# Reshaping a minibinder against a chemoreceptor zinc-binding domain

The target is a chemoreceptor zinc-binding domain-containing protein from the Bacteroidota/Chlorobiota group.

Target sequence: MVTKEAIDAALSAHAQWKKRLQDAATNGQSDFEVEIVKKDNECQFGKWLSSLSQEEKNSEDYQKIKTVHAEFHTIAGEILKLAISGQKTDAMKMLEFGGQYGVSTGKLVLALNSWKSKL

Starting minibinder: SKNYKPIIDNLNSEEQQVYDILWYMAGIAREKRDRLPKGEKRLIAKYERQMRRAKRMAERFLDWVEAQ

Modelled complex:
Amino acid sequence: MVTKEAIDAALSAHAQWKKRLQDAATNGQSDFEVEIVKKDNECQFGKWLSSLSQEEKNSEDYQKIKTVHAEFHTIAGEILKLAISGQKTDAMKMLEFGGQYGVSTGKLVLALNSWKSKL
Amino acid sequence: SKNYKPIIDNLNSEEQQVYDILWYMAGIAREKRDRLPKGEKRLIAKYERQMRRAKRMAERFLDWVEAQ
């Protein structure tokens, strides 16, 4: 069931990734695995999305969220890969103001708040 | 030039959402600029102004957060 509480939890959980990725880029290493981070179905929110009914999954809001959430994990995985493969400057460029990380989080924030406004 | 990193690193969830939207505005303008042929100087300048505006709005917001 789609609730405002579930959406707020998603916003909070995904906000944590900026620091994780910045730390990975700074340190050149991370406890997170690229192949897991890049998947949209390994995080708690991804599992929750998968658990929704087919009727809920048919909504335009669900389909928009599925798309922008997958894009976020793709970008996060790419940044992590750059960070741990010695490409610190490239990782940091994606994390700078106006970079691709924030484009992906902004899309997710807008889509989640649009969905929440209909509940 | 002020260092905003400590403020940015300590934003709460709602403040982070505001910051992320401003980041998105700058990022979209940057992507649009980057797709233009180099000869499109007027449109390039327009998107660069949009990027600077989003950055100024973000700094004003962060100053407000710090003052709370």

All structures and binding effects here are model predictions, and experiments might show something different.

## Helices 2 and 3 of the binder

The first mutant changes R to N at position 30 in helix 2 and A to I at position 54 in helix 3. It is predicted to bind as well as the starting design, which remains our working design. R30 forms a salt bridge with target E96 but sits near the like-charged K93; N30 trades both for a hydrogen bond to the target's G98 backbone. I54 packs against target F97, which alanine only grazes. Gains and losses may cancel.

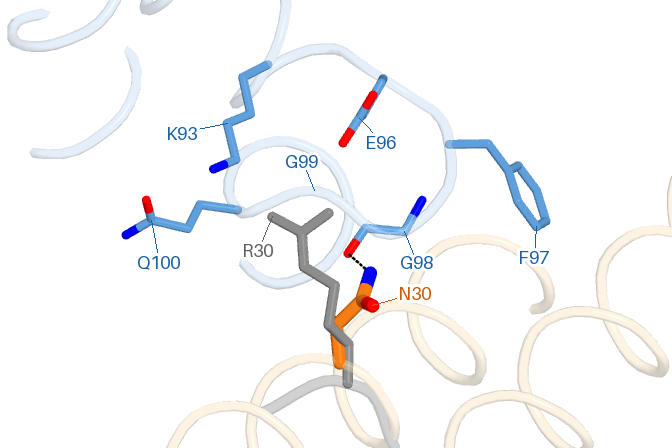
R to N at position 30 near target K93, E96 and G98, with the old side chain gray, the new one orange and target residues blue. Dashes in these pictures mark polar contacts in a single prediction; a bond that most other predictions lack is treated as absent in the text.

Next come Q to F at position 17 and K to Q at position 55. My read of the prediction: a large loss in affinity. No reliable bound structure emerges. Q17 lies against target L11 and V109 and hydrogen-bonds to N113, a bond phenylalanine cannot make. K55 rests on target F97, though, so either replacement could be responsible.

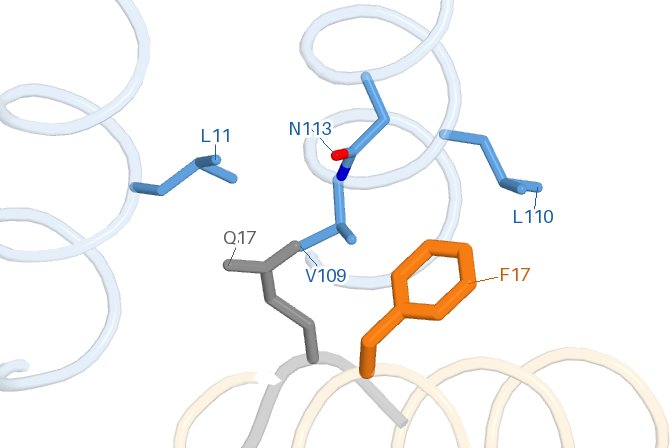
Q to F at position 17, beside target L11, V109 and N113.

With Q to M at position 16 and L to F at position 22, both in helix 2, the mutant performs better in the model. M16 settles against target A15 and F22 against F97, where the old side chains hardly reach. Added nonpolar contact plausibly helps at either site, and both replacements enter the working design.

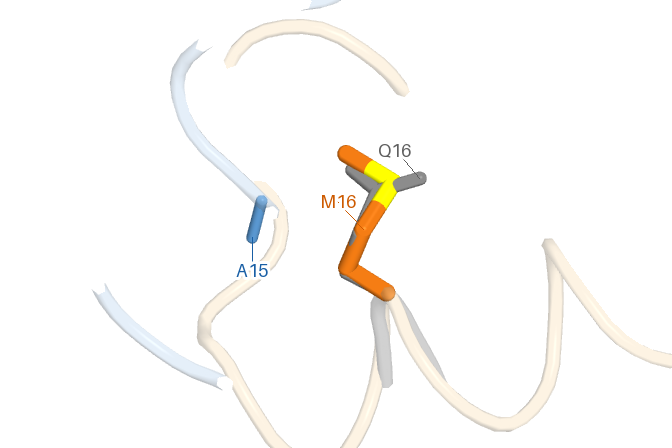
Q to M at position 16, beside target A15.

Now take N to T at position 12, in a loop, and A to S at position 58, in helix 3. Predicted call: enhanced binding. Position 12 makes no lasting target contact either way, and S58 meets target F97 as alanine does, so local contacts don't explain it. Elsewhere, binder D20 gains a salt bridge to target K18 and D9 reaches K19, while binder W23 loses its hydrogen bond to the E96 backbone. Both replacements are kept.

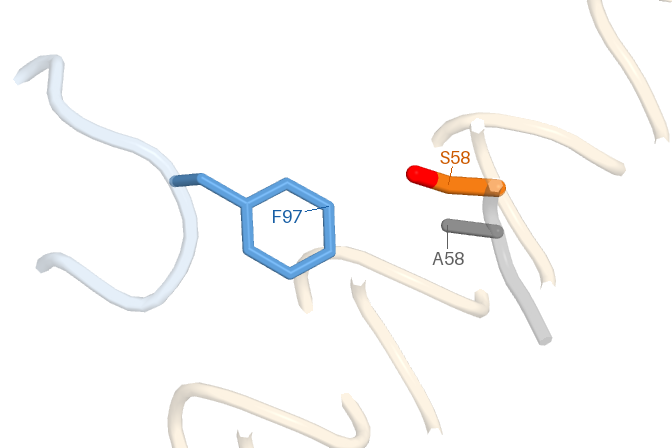
A to S at position 58, beside target F97.

Changing S to K at position 13 and A to N at position 54 gives a much weaker predicted binder. Binder S13 sits against target S12, and A54 now packs on F97; both new residues largely lose touch. Binder M16 also leaves target A15, suggesting that the fit shifts beyond the replaced sites.

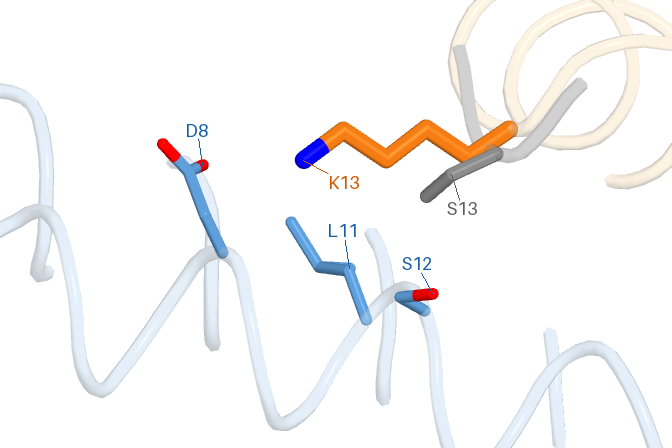
S to K at position 13, near target D8, L11 and S12.

For E to K at position 14, the model suggests no real difference in affinity. Neither side chain engages the target from this spot early in helix 2, which probably explains why reversing the charge is tolerated. The working design keeps E14.

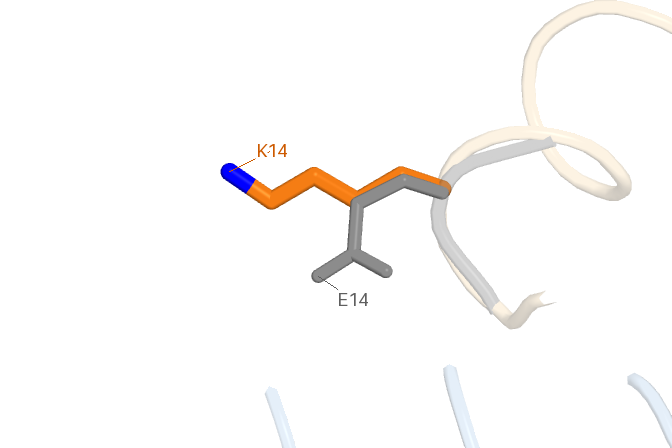
E to K at position 14, with no target residue close enough to draw.

## Facing the target's 96–99 loop and the adjoining helix

The mutant with R to H at position 30 performs on par with the working design in the prediction. Like asparagine, histidine exchanges the attraction to target E96 and the repulsion from K93 for a hydrogen bond to the G98 backbone. That salt bridge looks dispensable, although R30 stays.

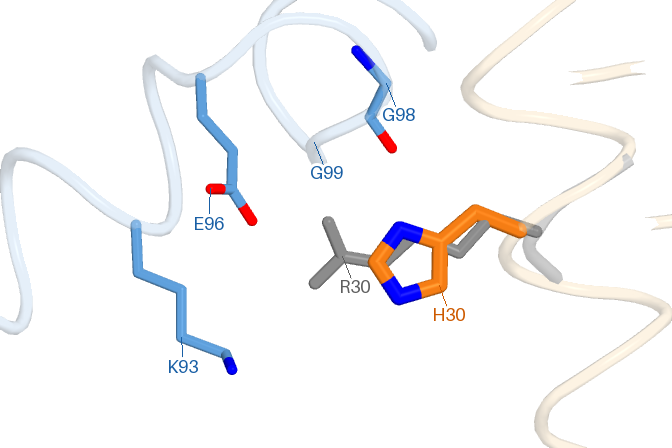
R to H at position 30, near target K93, E96 and G98.

Then comes G to E at position 27. Predicted call: sharply reduced binding. The model cannot place this mutant convincingly. G27, in helix 2, just brushes target G98 and V103, and there is probably no room between the proteins for a long, charged side chain.

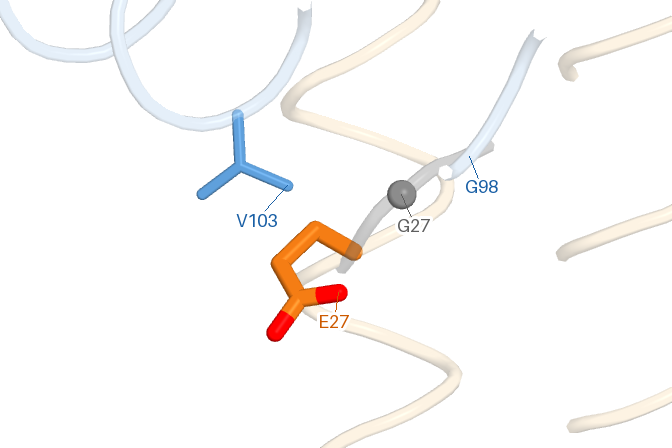
G to E at position 27, facing target G98 and V103.

Pairing Y to H at position 24 with A to W at position 54 yields a far weaker computed binder. Y24 extends from helix 2 across target V103, G106 and L110, and target G106, having no side chain, leaves room for a broad ring. H24 hydrogen-bonds to the V103 backbone and meets G106 and K107, but misses L110. W54, for all its bulk, only skims target F97. Both may cost packing.

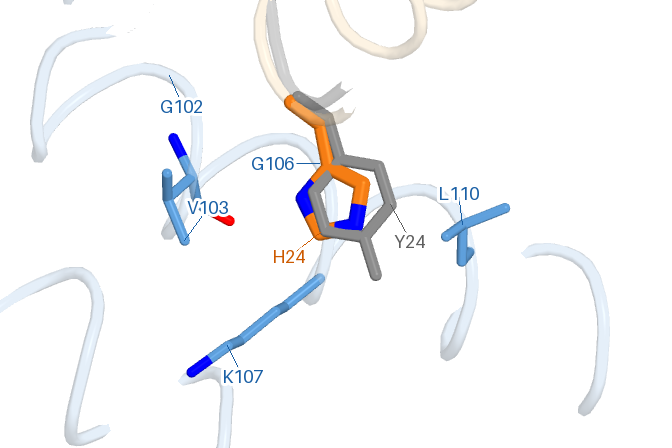
Y to H at position 24, over target V103, G106, K107 and L110.

My read on A to K at position 26 with A to I at position 54: a steep drop in predicted affinity. There is no dependable complex to inspect. Both alanines press against target F97. Since I54 was tolerated in the first mutant, suspicion falls on the lysine, though the background has changed since then.

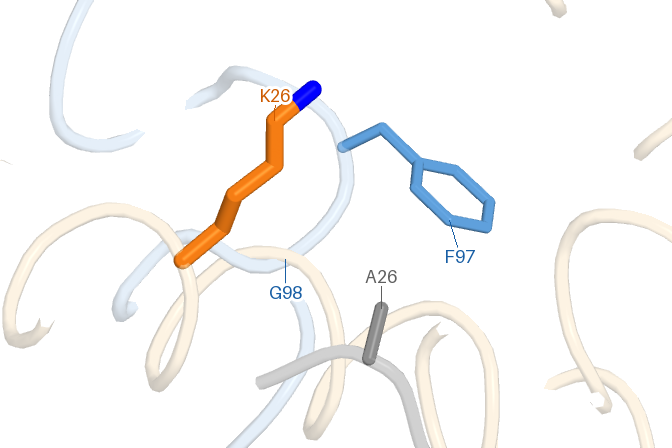
A to K at position 26, overlaid on the earlier design's pose beside target F97 and G98.

With S to Y at position 13 and Y to L at position 24, modelled performance is far below the working design's. Y13 keeps target S12 and adds L11, while L24 keeps V103 and G106 but falls short of L110. Hydrophobicity without enough reach may be inadequate at position 24, although Y13 could also disturb the fit.

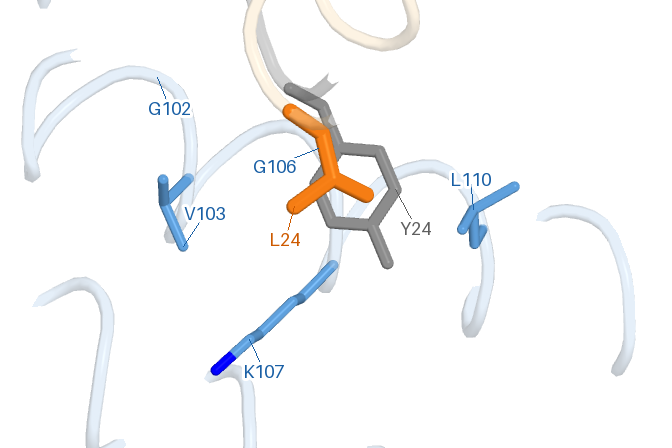
Y to L at position 24, over target V103, G106 and L110.

Next are Y to R at position 24 and R to Y at position 30. The prediction is for greatly reduced binding. With no trustworthy pose, the new contacts are unknown. Arginine would bring positive charge to a largely nonpolar patch beside target K107, and tyrosine cannot form the salt bridge to target E96.

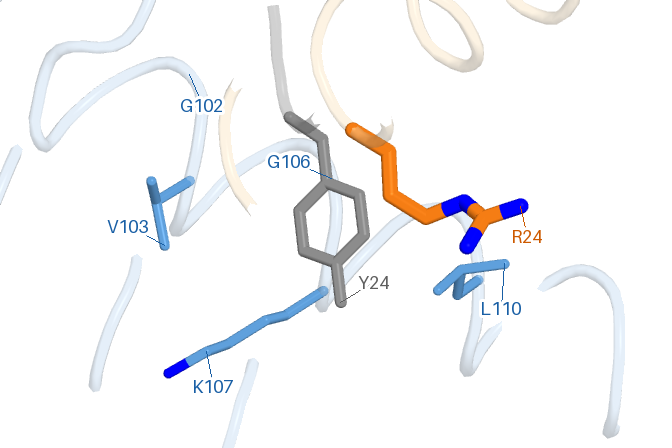
Y to R at position 24, near target V103, K107 and L110.

On its own, A to L at position 26 makes a much weaker predicted binder. Again the model finds no convincing arrangement. Leucine should suit target F97 chemically, so size is the likely problem. Alanine already touches the ring, and both leucine and lysine may simply crowd it.

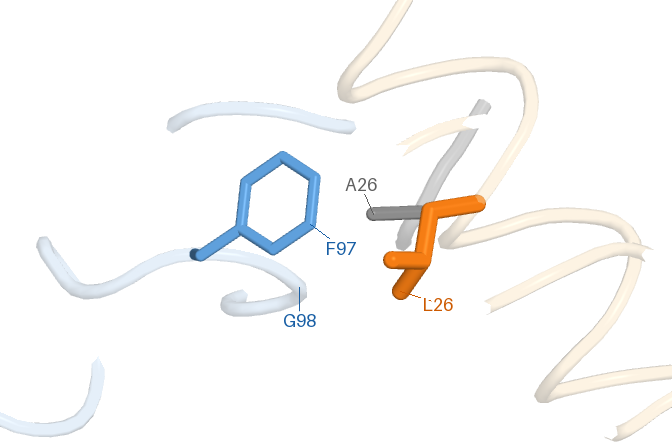
A to L at position 26, beside target F97 and G98.

For R to Y at position 30 with K to I at position 55, the model points to a major loss in affinity. The binding geometry is unresolved. A rigid ring may fit poorly where R30 meets target E96, or branched isoleucine may not reproduce the way K55 lies on target F97. Neither is tested alone.

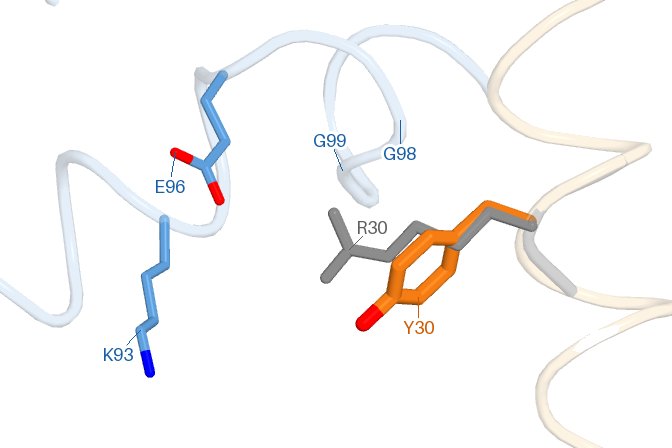
R to Y at position 30, near target K93, E96 and G98.

## Around target K18 and L110

The mutant with D to E at position 20 and R to L at position 30 performs much worse in the model. E20, in helix 2, still touches target T105 but loses the salt bridge to K18, so matching the charge is apparently not enough. L30 rests on target G98 without the polar bonds that arginine, asparagine or histidine offer.

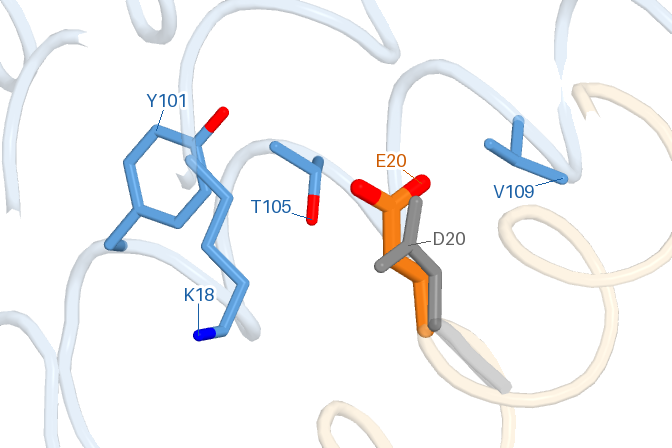
D to E at position 20, near target K18 and T105.

Now try W to D at position 23 and Y to P at position 24. Predicted call: binding falls heavily. No credible complex results. The pair removes two large rings, W23 from target K18, L95, E96, F97 and G102, and Y24 from its patch around L110. Proline also lacks the backbone NH that a helix needs.

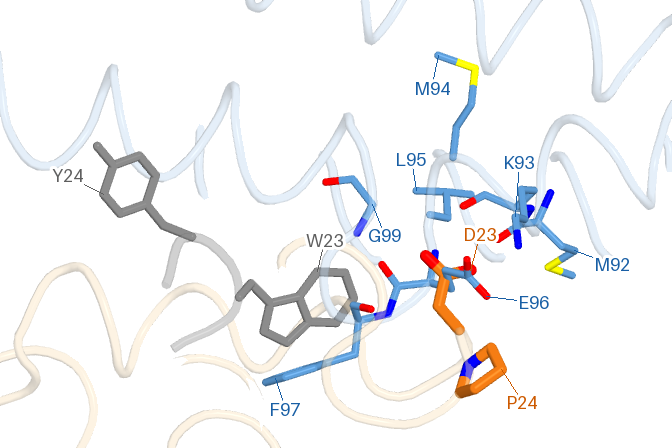
W to D at position 23 and Y to P at position 24, overlaid on the earlier design's pose near target L95, E96 and F97.

Changing Y to Q at position 24 and K to L at position 55 produces a far weaker binder, by prediction. L55 preserves contact with target F97, but Q24 meets only G106 and K107, giving up V103 and L110. The lost nonpolar packing is a plausible cause, though the leucine may contribute.

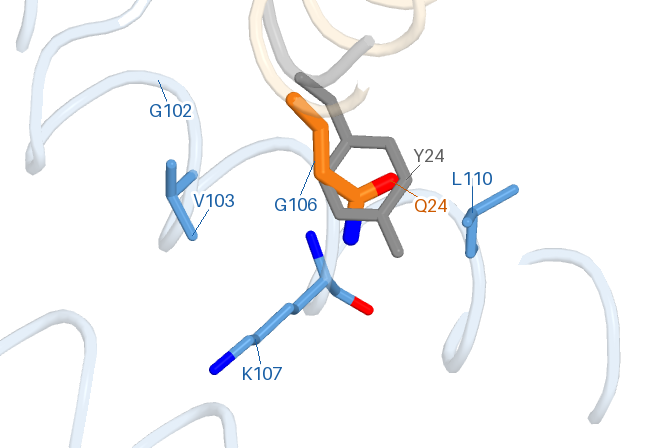
Y to Q at position 24, over target V103, G106, K107 and L110.

My read on W to D at position 23 alone: a gain in predicted affinity. Binder D23 gives up tryptophan's packing on target L95 and E96 but retains F97 and G102. It also hydrogen-bonds to the G98 backbone and takes over the K18 salt bridge from binder D20, while binder R30 gains its own bond to G98. This site seems to reward well-placed polar bonds over bulk, which points to proline as the problem in the earlier pair. D23 joins the working design.

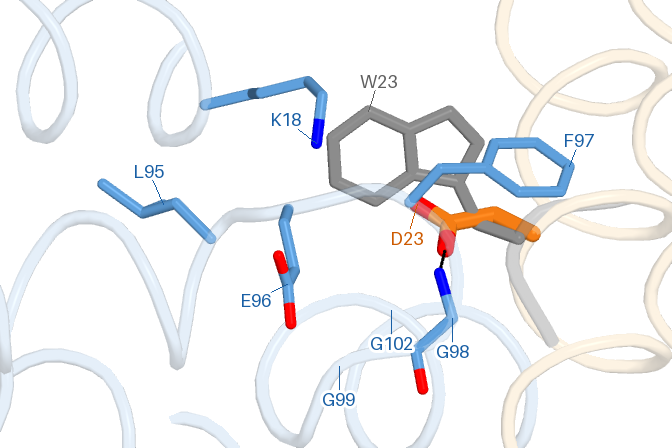
W to D at position 23, among target K18, F97, G98 and G102.

With D to E at position 23 and Y to R at position 24, the mutant is expected to perform far worse. E23 reproduces the aspartate's contacts. R24 reaches target G106, K107 and L110 but loses V103, and binder R30 lets go of G98 and G99. Positive charge beside target K107 may hurt, though the longer acid could also shift the helix.

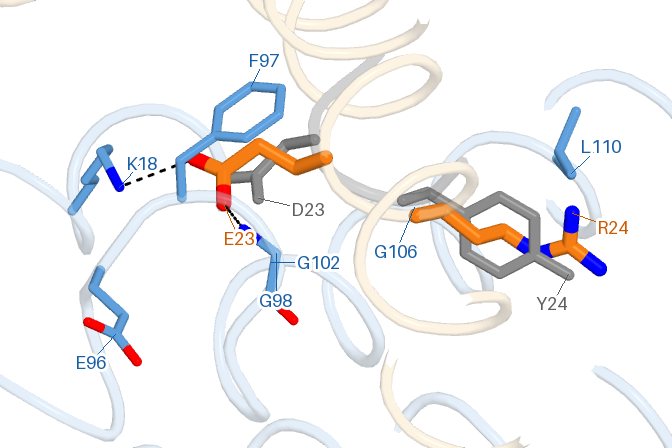
D to E at position 23 and Y to R at position 24, near target K18, G98, G106 and L110.

## The whole interface

The best design carries T12, M16, F22, D23 and S58. It is predicted to bind far better than the starting design, with a confidently modelled interface.

Final sequence: SKNYKPIIDNLTSEEMQVYDIFDYMAGIAREKRDRLPKGEKRLIAKYERQMRRAKRMSERFLDWVEAQ

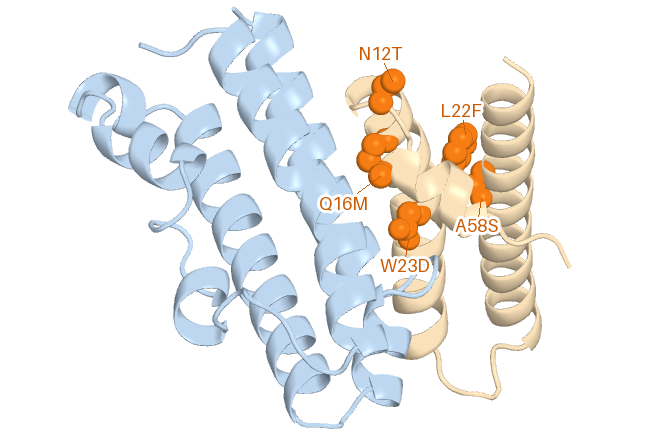
The final complex, with the target pale blue, the binder pale orange and side chains that differ from the start as orange spheres.

The predictions favor a binder that surrounds target F97, using Y19, F22 and A26 from helix 2 and K55 and S58 from helix 3. Binder positions 26 and 27 should stay tiny, since enlarging either alone is very costly. Position 23 favors a short acid that can reach both target K18 and the G98 backbone.

Along the target's helices, the model favors nonpolar contact from binder M16 on A15 and I21 on L110, a hydrogen bond from Q17 to N113, and the broad ring of Y24 across V103, G106, K107 and L110. Every mutant replacing binder Q17, Y24 or K55 fares much worse, although each carries a second replacement.

Binder position 14 tolerates a charge reversal, and position 30 accepts arginine, asparagine or histidine, while tyrosine and leucine there appear only in poorly performing pairs. Above all, the predictions argue against crowding the target's F97–G98 loop, giving up the tyrosine at position 24, or putting proline into helix 2.